Biochemist: A tryptophan among phenylalanines stands out in this site on our target, bacterial alpha-ribazole phosphatase.

The target sequence is: MVNVAPTRLLLVRHGETLANREFRYIGTRDDTLSERGVMQAQRLAQTLAPLSIGAVYSSPLRRASQTAQAIAAQQQLTVQHLDGLREGNFGNWEGLSRAEVLARSAEDARQLQAWEQDPTQAPPDGESFMHVQQRVVAEIVRLVQKHPGQTLVLVSHVGPIKVLLCYALQSPLTTLFRIFLDPATISVIDWKKEPLVRLVNSHAHPGWEEARWLQIGTL

The starting minibinder, of 88 residues, is: MSERKKLIIKIVLKGLELAIQDFEQFYNPDPSAEHAKLEVAVYMSQNGFTEEEIELAVSLLEALIEEKAANPKMTEEEEREFVKKRIS

Folding the sequences together gives this model.
């Protein structure tokens, strides 16, 4: 029996943005790339340039779109935005710090604690990680039907990429808390009947040392 | 203050930066402090710090993360002073 070539998904976490020094829930806030994030996007574009890319899709949030535009330009492609690739929505907790949520009310404090332990729970007027998984998987199924056997770049966020990895691994959704994705990294899934994870949190740069950077005293 | 202590302060402050990044990953800065503490300990072990120095840095980092989580609006200067005061 001849195997049909899988659609290869290059899952890119957007480049670096300004640090979240106040521990705020940021899902819908439309941050842009930092200066370092812009450089990361350019290096991603150079690293991916030799590949035959069928299409570049992105979350419409600017940090993802900016990263995707750098990649697409090197491929002479346009970026196609997909709402299903957005970061998770924190609802009423958007823009609040964890301390501020805990202080809002006894109910919010209880909801936060439940949400932290159970990815099927949602922030008030927000979405659970289960819902994020459902919408991301729906986008992937549609894209695979449109692009059989092609390599696609999908620029998204930590939430969507982690829950998609959980889906591909057939793991409990709580596995998302056991995965670390640095900015501007590449994860790879070959999408077929039983999806195959090829790569997680790969730095698209020479040398693996950047994957563990703790920049004390300048390298 | 010794050059060694100055370096440990710098490491602890970078550990806080790691804990801030971990919030994006794990959404709980207090439990996620374990990842930042591990990164600091591994880095220091690989760079010739003694176990006593590593224990000091990890202890200071834990205290700093706890204080920052309770007082999210602490400035970078206040973070540095917090560590300097406790290492002295």
């Amino acid at each position: 029996m001849v195997n049909v070539a899988p659609t290869r998904l290059l899952l890119v976490r957007h480049g670096e943005t300004l640090a979240n020094r106040e521990f705020r829930y940021i899902g819908t806030r439309d941050d842009t790339l930092s200066e370092r994030g812009v450089m990361q996007a350019q290096r991603l574009a150079q690293t991916l340039a030799p590949l035959s890319i069928g299409a570049v899709y992105s979350s419409p949030l600017r940090r993802a779109s900016q990263t995707a535009q750098a990649i697409a330009a090197q491929q002479q492609l346009t970026v196609q935005h997909l709402d299903g690739l957005r970061e998770g929505n924190f609802g009423n907790w958007e823009g609040l710090s964890r301390a501020e949520v805990l202080a809002r009310s006894a109910e919010d404090a209880r909801q936060l604690q439940a949400w932290e332990q159970d990815p099927t729970q949602a922030p008030p007027d927000g979405e659970s990680f289960m819902h994020v998984q459902q919408r991301v998987v729906a986008e992937i199924v549609r894209l695979v039907q449109k692009h059989p056997g092609q390599t696609l770049v999908l620029v998204s966020h930590v939430g969507p990429i982690k829950v998609l990895l959980c889906y591909a691994l057939q793991s409990p959704l709580t596995t998302l808390f056991r995965i670390f994705l640095d900015p501007a990294t590449i994860s790879v899934i070959d999408w077929k009947k039983e999806p195959l994870v090829r790569l997680v949190n790969s730095h698209a740069h020479p040398g693996w040392e950047e994957a563990r950077w703790l920049q004390i005293g300048t390298l | 203050m010794s050059e060694r202590k100055k370096l440990i302060i710098k490491i602890v402050l970078k550990g806080l930066e790691l804990a801030i990044q971990d919030f994006e990953q794990f959404y709980n800065p207090d439990p996620s402090a374990e990842h930042a503490k591990l990164e600091v300990a591994v880095y220091m072990s690989q760079n010739g710090f003694t176990e006593e120095e590593i224990e000091l840095a990890v202890s200071l980092l834990e205290a700093l993360i706890e204080e920052k989580a309770a007082n999210p609006k602490m400035t970078e200067e206040e973070e540095r002073e917090f560590v300097k005061k406790r290492i002295s």

Structural biologist: Every structure and outcome here is computed, and however believable, none is measured.

Biochemist: What comes of giving the binder tryptophan in place of Tyr27, isoleucine in place of Pro29 and Lys73, and leucine in place of Ala33?

Structural biologist: Computed binding goes up, making this mutant the running best. Loop residue 27 keeps target Phe90, Trp115 and Phe129 and gains others, including Tyr25 and Val158, perhaps filling this hydrophobic pocket more fully. Ile29 adds target Phe23, while Leu33 and Ile73 make little contact. No single substitution can take the credit.

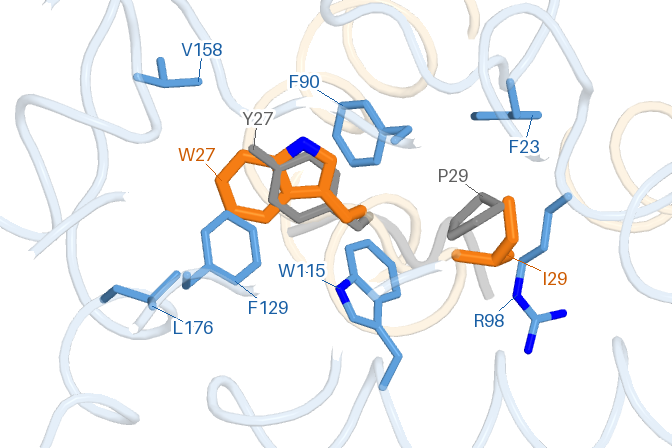
Tryptophan in place of Tyr27 and isoleucine in place of Pro29 near target Trp115 and Phe23, with old side chains gray, new ones orange and target residues blue. Dashes in these pictures mark polar contacts in a single prediction; the text follows the consensus of the predictions, so the two can differ.

Biochemist: And leucine in place of Trp27?

Structural biologist: That mutant is a poorer predicted binder. Leucine retains only target Phe177, and the binder shifts. It seems too small to span the aromatic pocket.

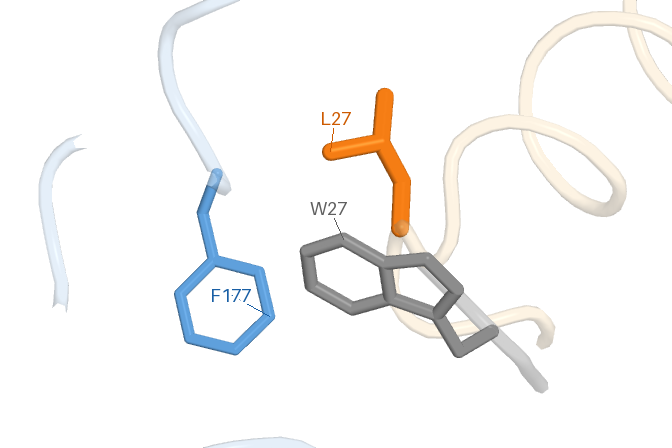
Leucine in place of Trp27 near target Phe177, with the old binder overlaid on the new pose.

Biochemist: What about leucine in place of Lys10, tryptophan in place of Ile11, phenylalanine in place of Asp22 and histidine in place of Trp27?

Structural biologist: Computed binding goes down sharply, and no reliable complex emerges. Losing Trp27's packing and Asp22's salt bridge to target Arg212 could both matter, but their effects cannot be separated.

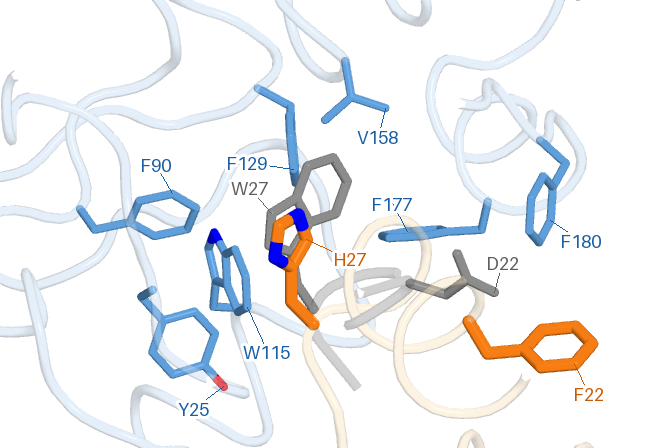
Histidine in place of Trp27 and phenylalanine in place of Asp22, with target Trp115 and Phe180.

Biochemist: Take glutamine in place of Lys14, asparagine in place of Gln25, and lysine in place of Glu17 and Ile73.

Structural biologist: The mutant is inferior by the score. In helix 1, the shorter Asn25 loses packing against target Val158 and Lys162 and a hydrogen bond to the latter. Gln14 loses one to target Gln215, so the cause may be shared.

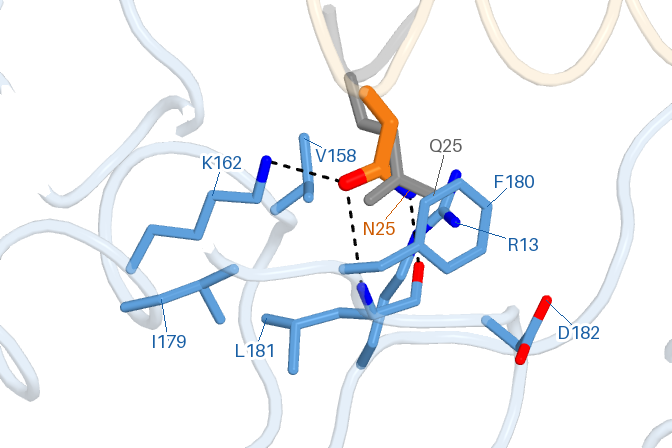
Asparagine in place of Gln25, with target Val158, Lys162 and Phe180.

Biochemist: How does phenylalanine in place of Tyr43, in helix 2, fare?

Structural biologist: It is predicted to be advantageous and is carried forward. Without its hydroxyl, the ring stays against target Ile216 and Leu219 but leaves Trp213. Those nonpolar neighbours may suit it, though the contacts don't clearly explain the gain.

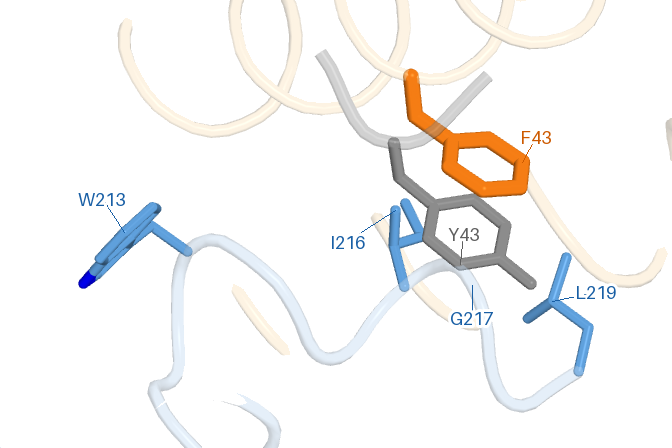
Phenylalanine in place of Tyr43, with target Trp213, Ile216 and Leu219.

Biochemist: And phenylalanine in place of Pro72, in a loop?

Structural biologist: Computed binding is about level, so proline stays. The ring trades target Glu22 for Ala99, Glu100 and Ala103, apparently an even exchange.

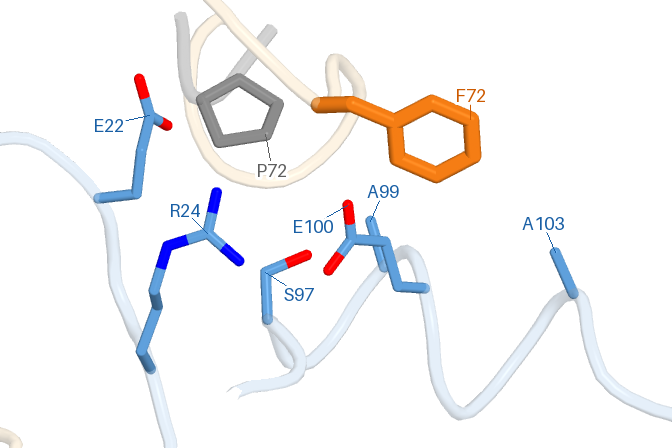
Phenylalanine in place of Pro72, with target Glu22, Ala99, Glu100 and Ala103.

Biochemist: What of histidine in place of Gln25 with valine in place of Ile65?

Structural biologist: The pair is predicted to be damaging. His25 keeps the packing but loses a hydrogen bond to target Lys162, while the smaller Val65, in helix 3, only grazes target Phe23. Either could be responsible.

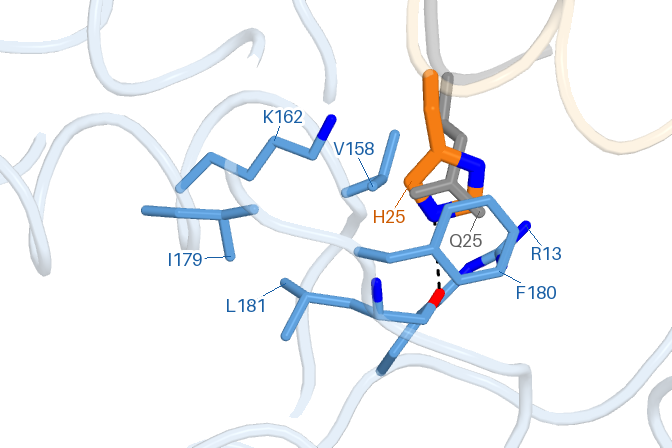
Histidine in place of Gln25, with target Lys162, Phe180 and Leu181.

Biochemist: Suppose the binder has valine in place of Ile20, methionine in place of Phe23, serine in place of Glu24 and alanine in place of Glu79.

Structural biologist: It is a far poorer predicted binder, with no dependable placement on the target. The original residues cover the target loop from Asn20 to Tyr25, with Glu24 hydrogen-bonded to target Asn20 and Glu79 paired with target Arg21. Stripping these together probably undoes that grip.

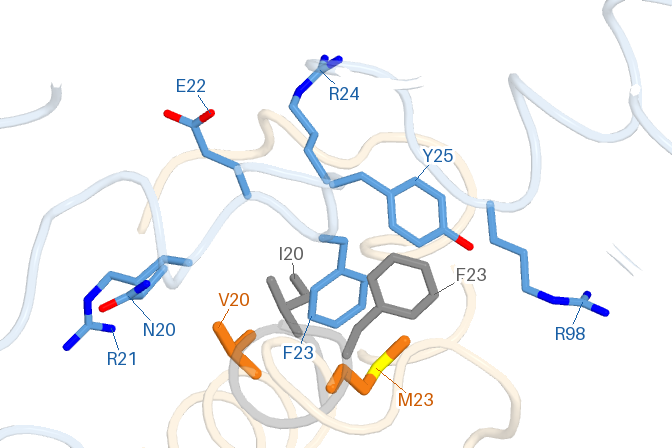
Valine in place of Ile20 and methionine in place of binder Phe23, beside target Asn20 through Tyr25.

Biochemist: Does glutamate in place of Leu38 matter?

Structural biologist: It is predicted to be tolerated, leaving the running best unchanged. Neither side chain at this helix 2 position makes lasting contact with the target.

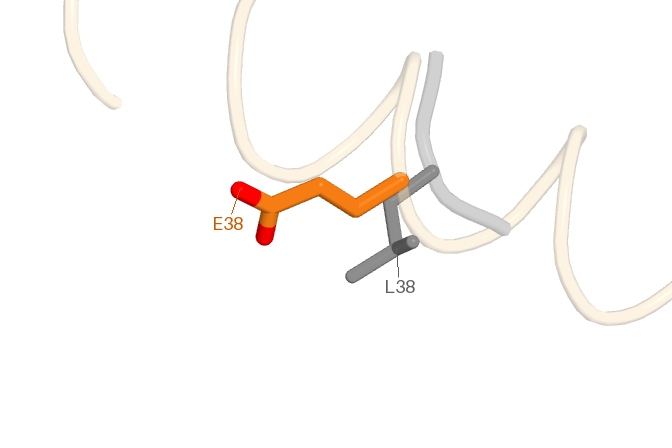
Glutamate in place of Leu38, with no target residue near enough to draw.

Biochemist: And tyrosine in place of Ile73?

Structural biologist: Computed binding hardly moves, so isoleucine stays. Tyrosine gives this detached loop position hydrogen bonds to target Arg24 and Glu100, but they may merely replace bonds to water.

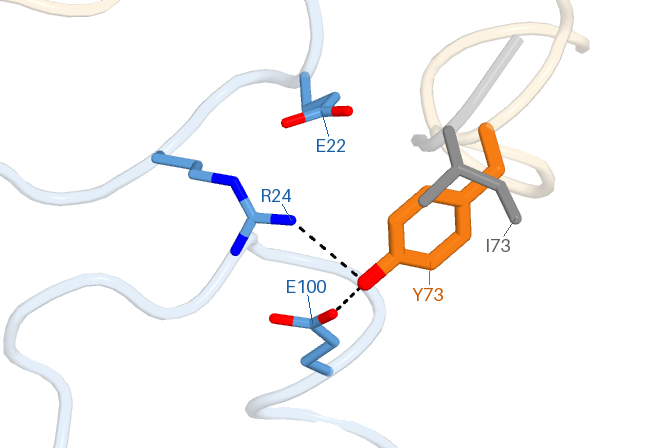
Tyrosine in place of Ile73, with target Arg24 and Glu100.

Biochemist: What happens with arginine in place of Lys68, in helix 3?

Structural biologist: Computed binding goes down. Both side chains lie against target Phe23 and hydrogen-bond to the backbone of target Arg21, near its positive charge. These matching contacts leave the loss unexplained.

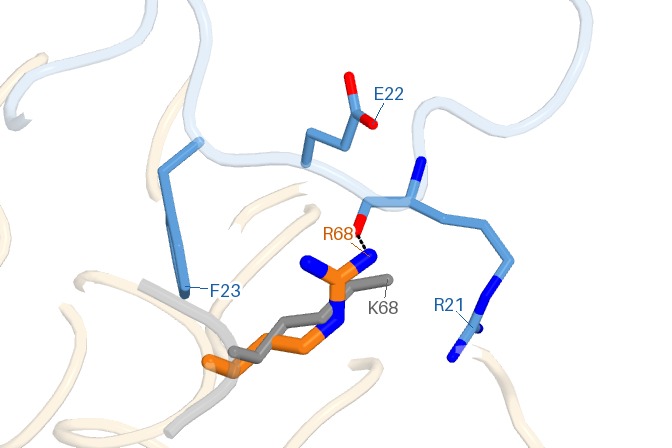
Arginine in place of Lys68, with target Arg21, Glu22 and Phe23.

Biochemist: Consider asparagine in place of Ile73 with lysine in place of Glu76.

Structural biologist: That mutant is inferior by the score. Lys76, in helix 4, still meets target Arg21 but now brings a like charge. Repulsion is plausible, although Asn73, which just brushes the target, may contribute.

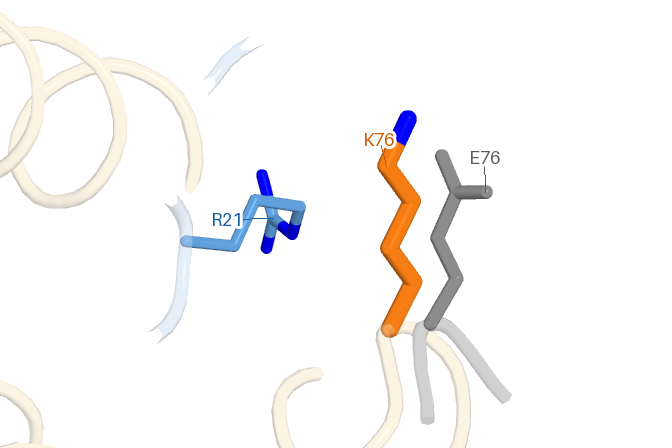
Lysine in place of Glu76, beside target Arg21.

Biochemist: How about aspartate in place of Lys14, in helix 1?

Structural biologist: It is predicted to be damaging. Aspartate keeps target Ile216 but loses Leu219, suggesting that lysine's long hydrocarbon stem suits this greasy patch better than a short acid.

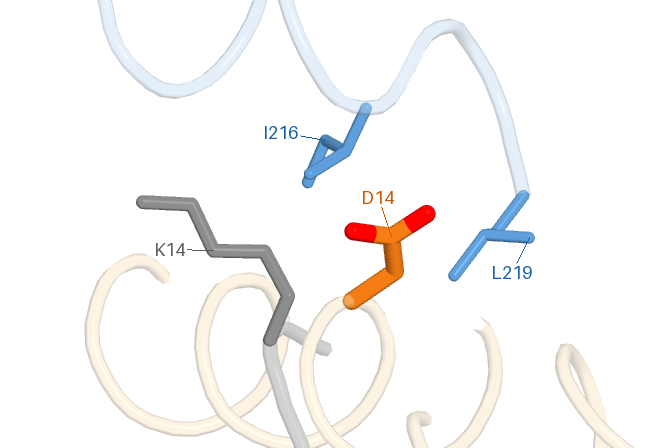
Aspartate in place of Lys14, with target Ile216 and Leu219.

Biochemist: And isoleucine in place of Pro31, in helix 2?

Structural biologist: This mutant is superior by the score and becomes the running best. Proline has no stable partner, and isoleucine only skims target Phe177. That explains little, though removing proline might also steady the helix.

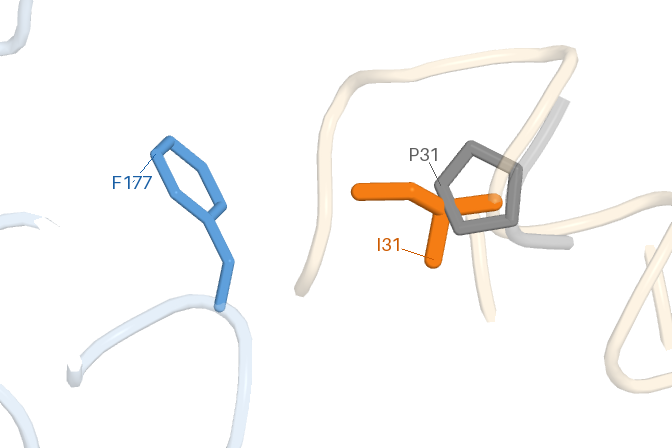
Isoleucine in place of Pro31, near target Phe177.

Biochemist: What does tyrosine in place of Trp27, restoring the original residue, do?

Structural biologist: Computed binding goes down. Tyrosine holds target Phe90, Trp115 and Phe129 but loses Tyr25 and Val158. This isolates position 27 and supports the idea that the larger ring fills the pocket better.

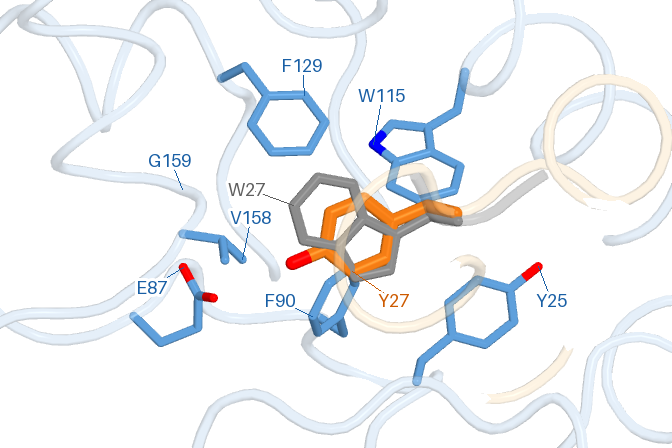
Tyrosine in place of Trp27, with target Tyr25, Phe90, Trp115, Phe129 and Val158.

Biochemist: And methionine in place of Gln25?

Structural biologist: It is predicted to be tolerated, with no gain, so glutamine stays. Methionine packs against target Val158, Phe180 and Leu181, giving up the side-chain hydrogen bonds to target Lys162 and Leu181. Packing by a long, flexible chain may compensate for them.

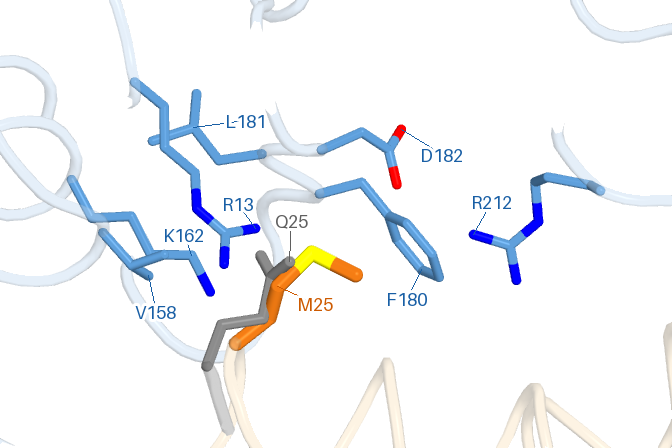
Methionine in place of Gln25, with target Val158, Lys162, Phe180 and Leu181.

Biochemist: What about tryptophan in place of Phe43 with phenylalanine in place of Pro72?

Structural biologist: The mutant is a better predicted binder, and both substitutions are kept. Trp43 preserves packing against target Ile216, Gly217 and Leu219 and adds a hydrogen bond to the Ile216 backbone, which phenylalanine's ring cannot donate. Phe72 gives up target Ser97 for glancing contacts. Since it is neutral alone in an earlier mutant, Trp43 is the likelier cause.

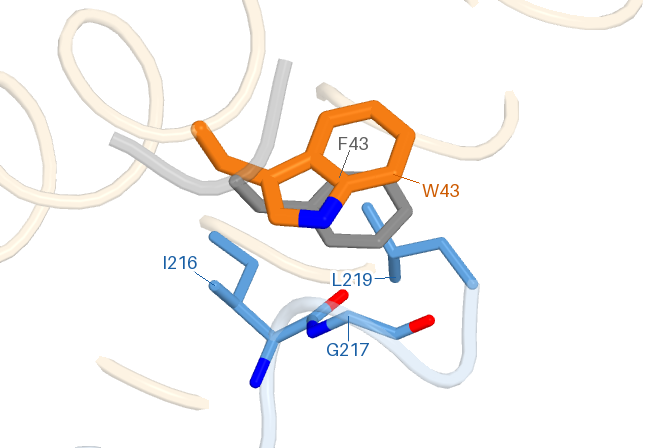
Tryptophan in place of Phe43, with target Ile216, Gly217 and Leu219.

Biochemist: Which design is best overall?

Structural biologist: That one, which is far superior to the start by the score and has a confidently predicted interface. It carries Trp27, Ile29, Ile31, Leu33, Trp43, Phe72 and Ile73.

Its sequence is: MSERKKLIIKIVLKGLELAIQDFEQFWNIDISLEHAKLEVAVWMSQNGFTEEEIELAVSLLEALIEEKAANFIMTEEEEREFVKKRIS

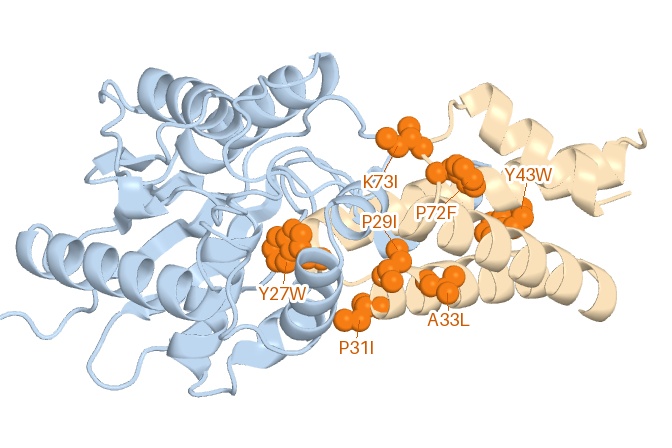
The whole final complex, target pale blue and binder pale orange, with side chains that differ from the start as orange spheres.

Biochemist: So what does this target want from a binder?

Structural biologist: The predictions favor tryptophan at binder position 27, in the aromatic pocket around target Trp115, and a large aromatic at 43 against target Ile216 and Leu219. They favor lysine over aspartate at 14, lysine over arginine at 68, isoleucine over proline at 31, and either glutamine or methionine at 25.

Less certainly, since these change only in groups, they favor nonpolar Ile20, Phe23 and Ile65 around the target's own Phe23, Asp22 facing target Arg212, and acids at 76 and 79 facing target Arg21. They argue against smaller side chains at 27, a positive charge at 76, and counting on added contacts at 72 or 73 alone to raise computed binding.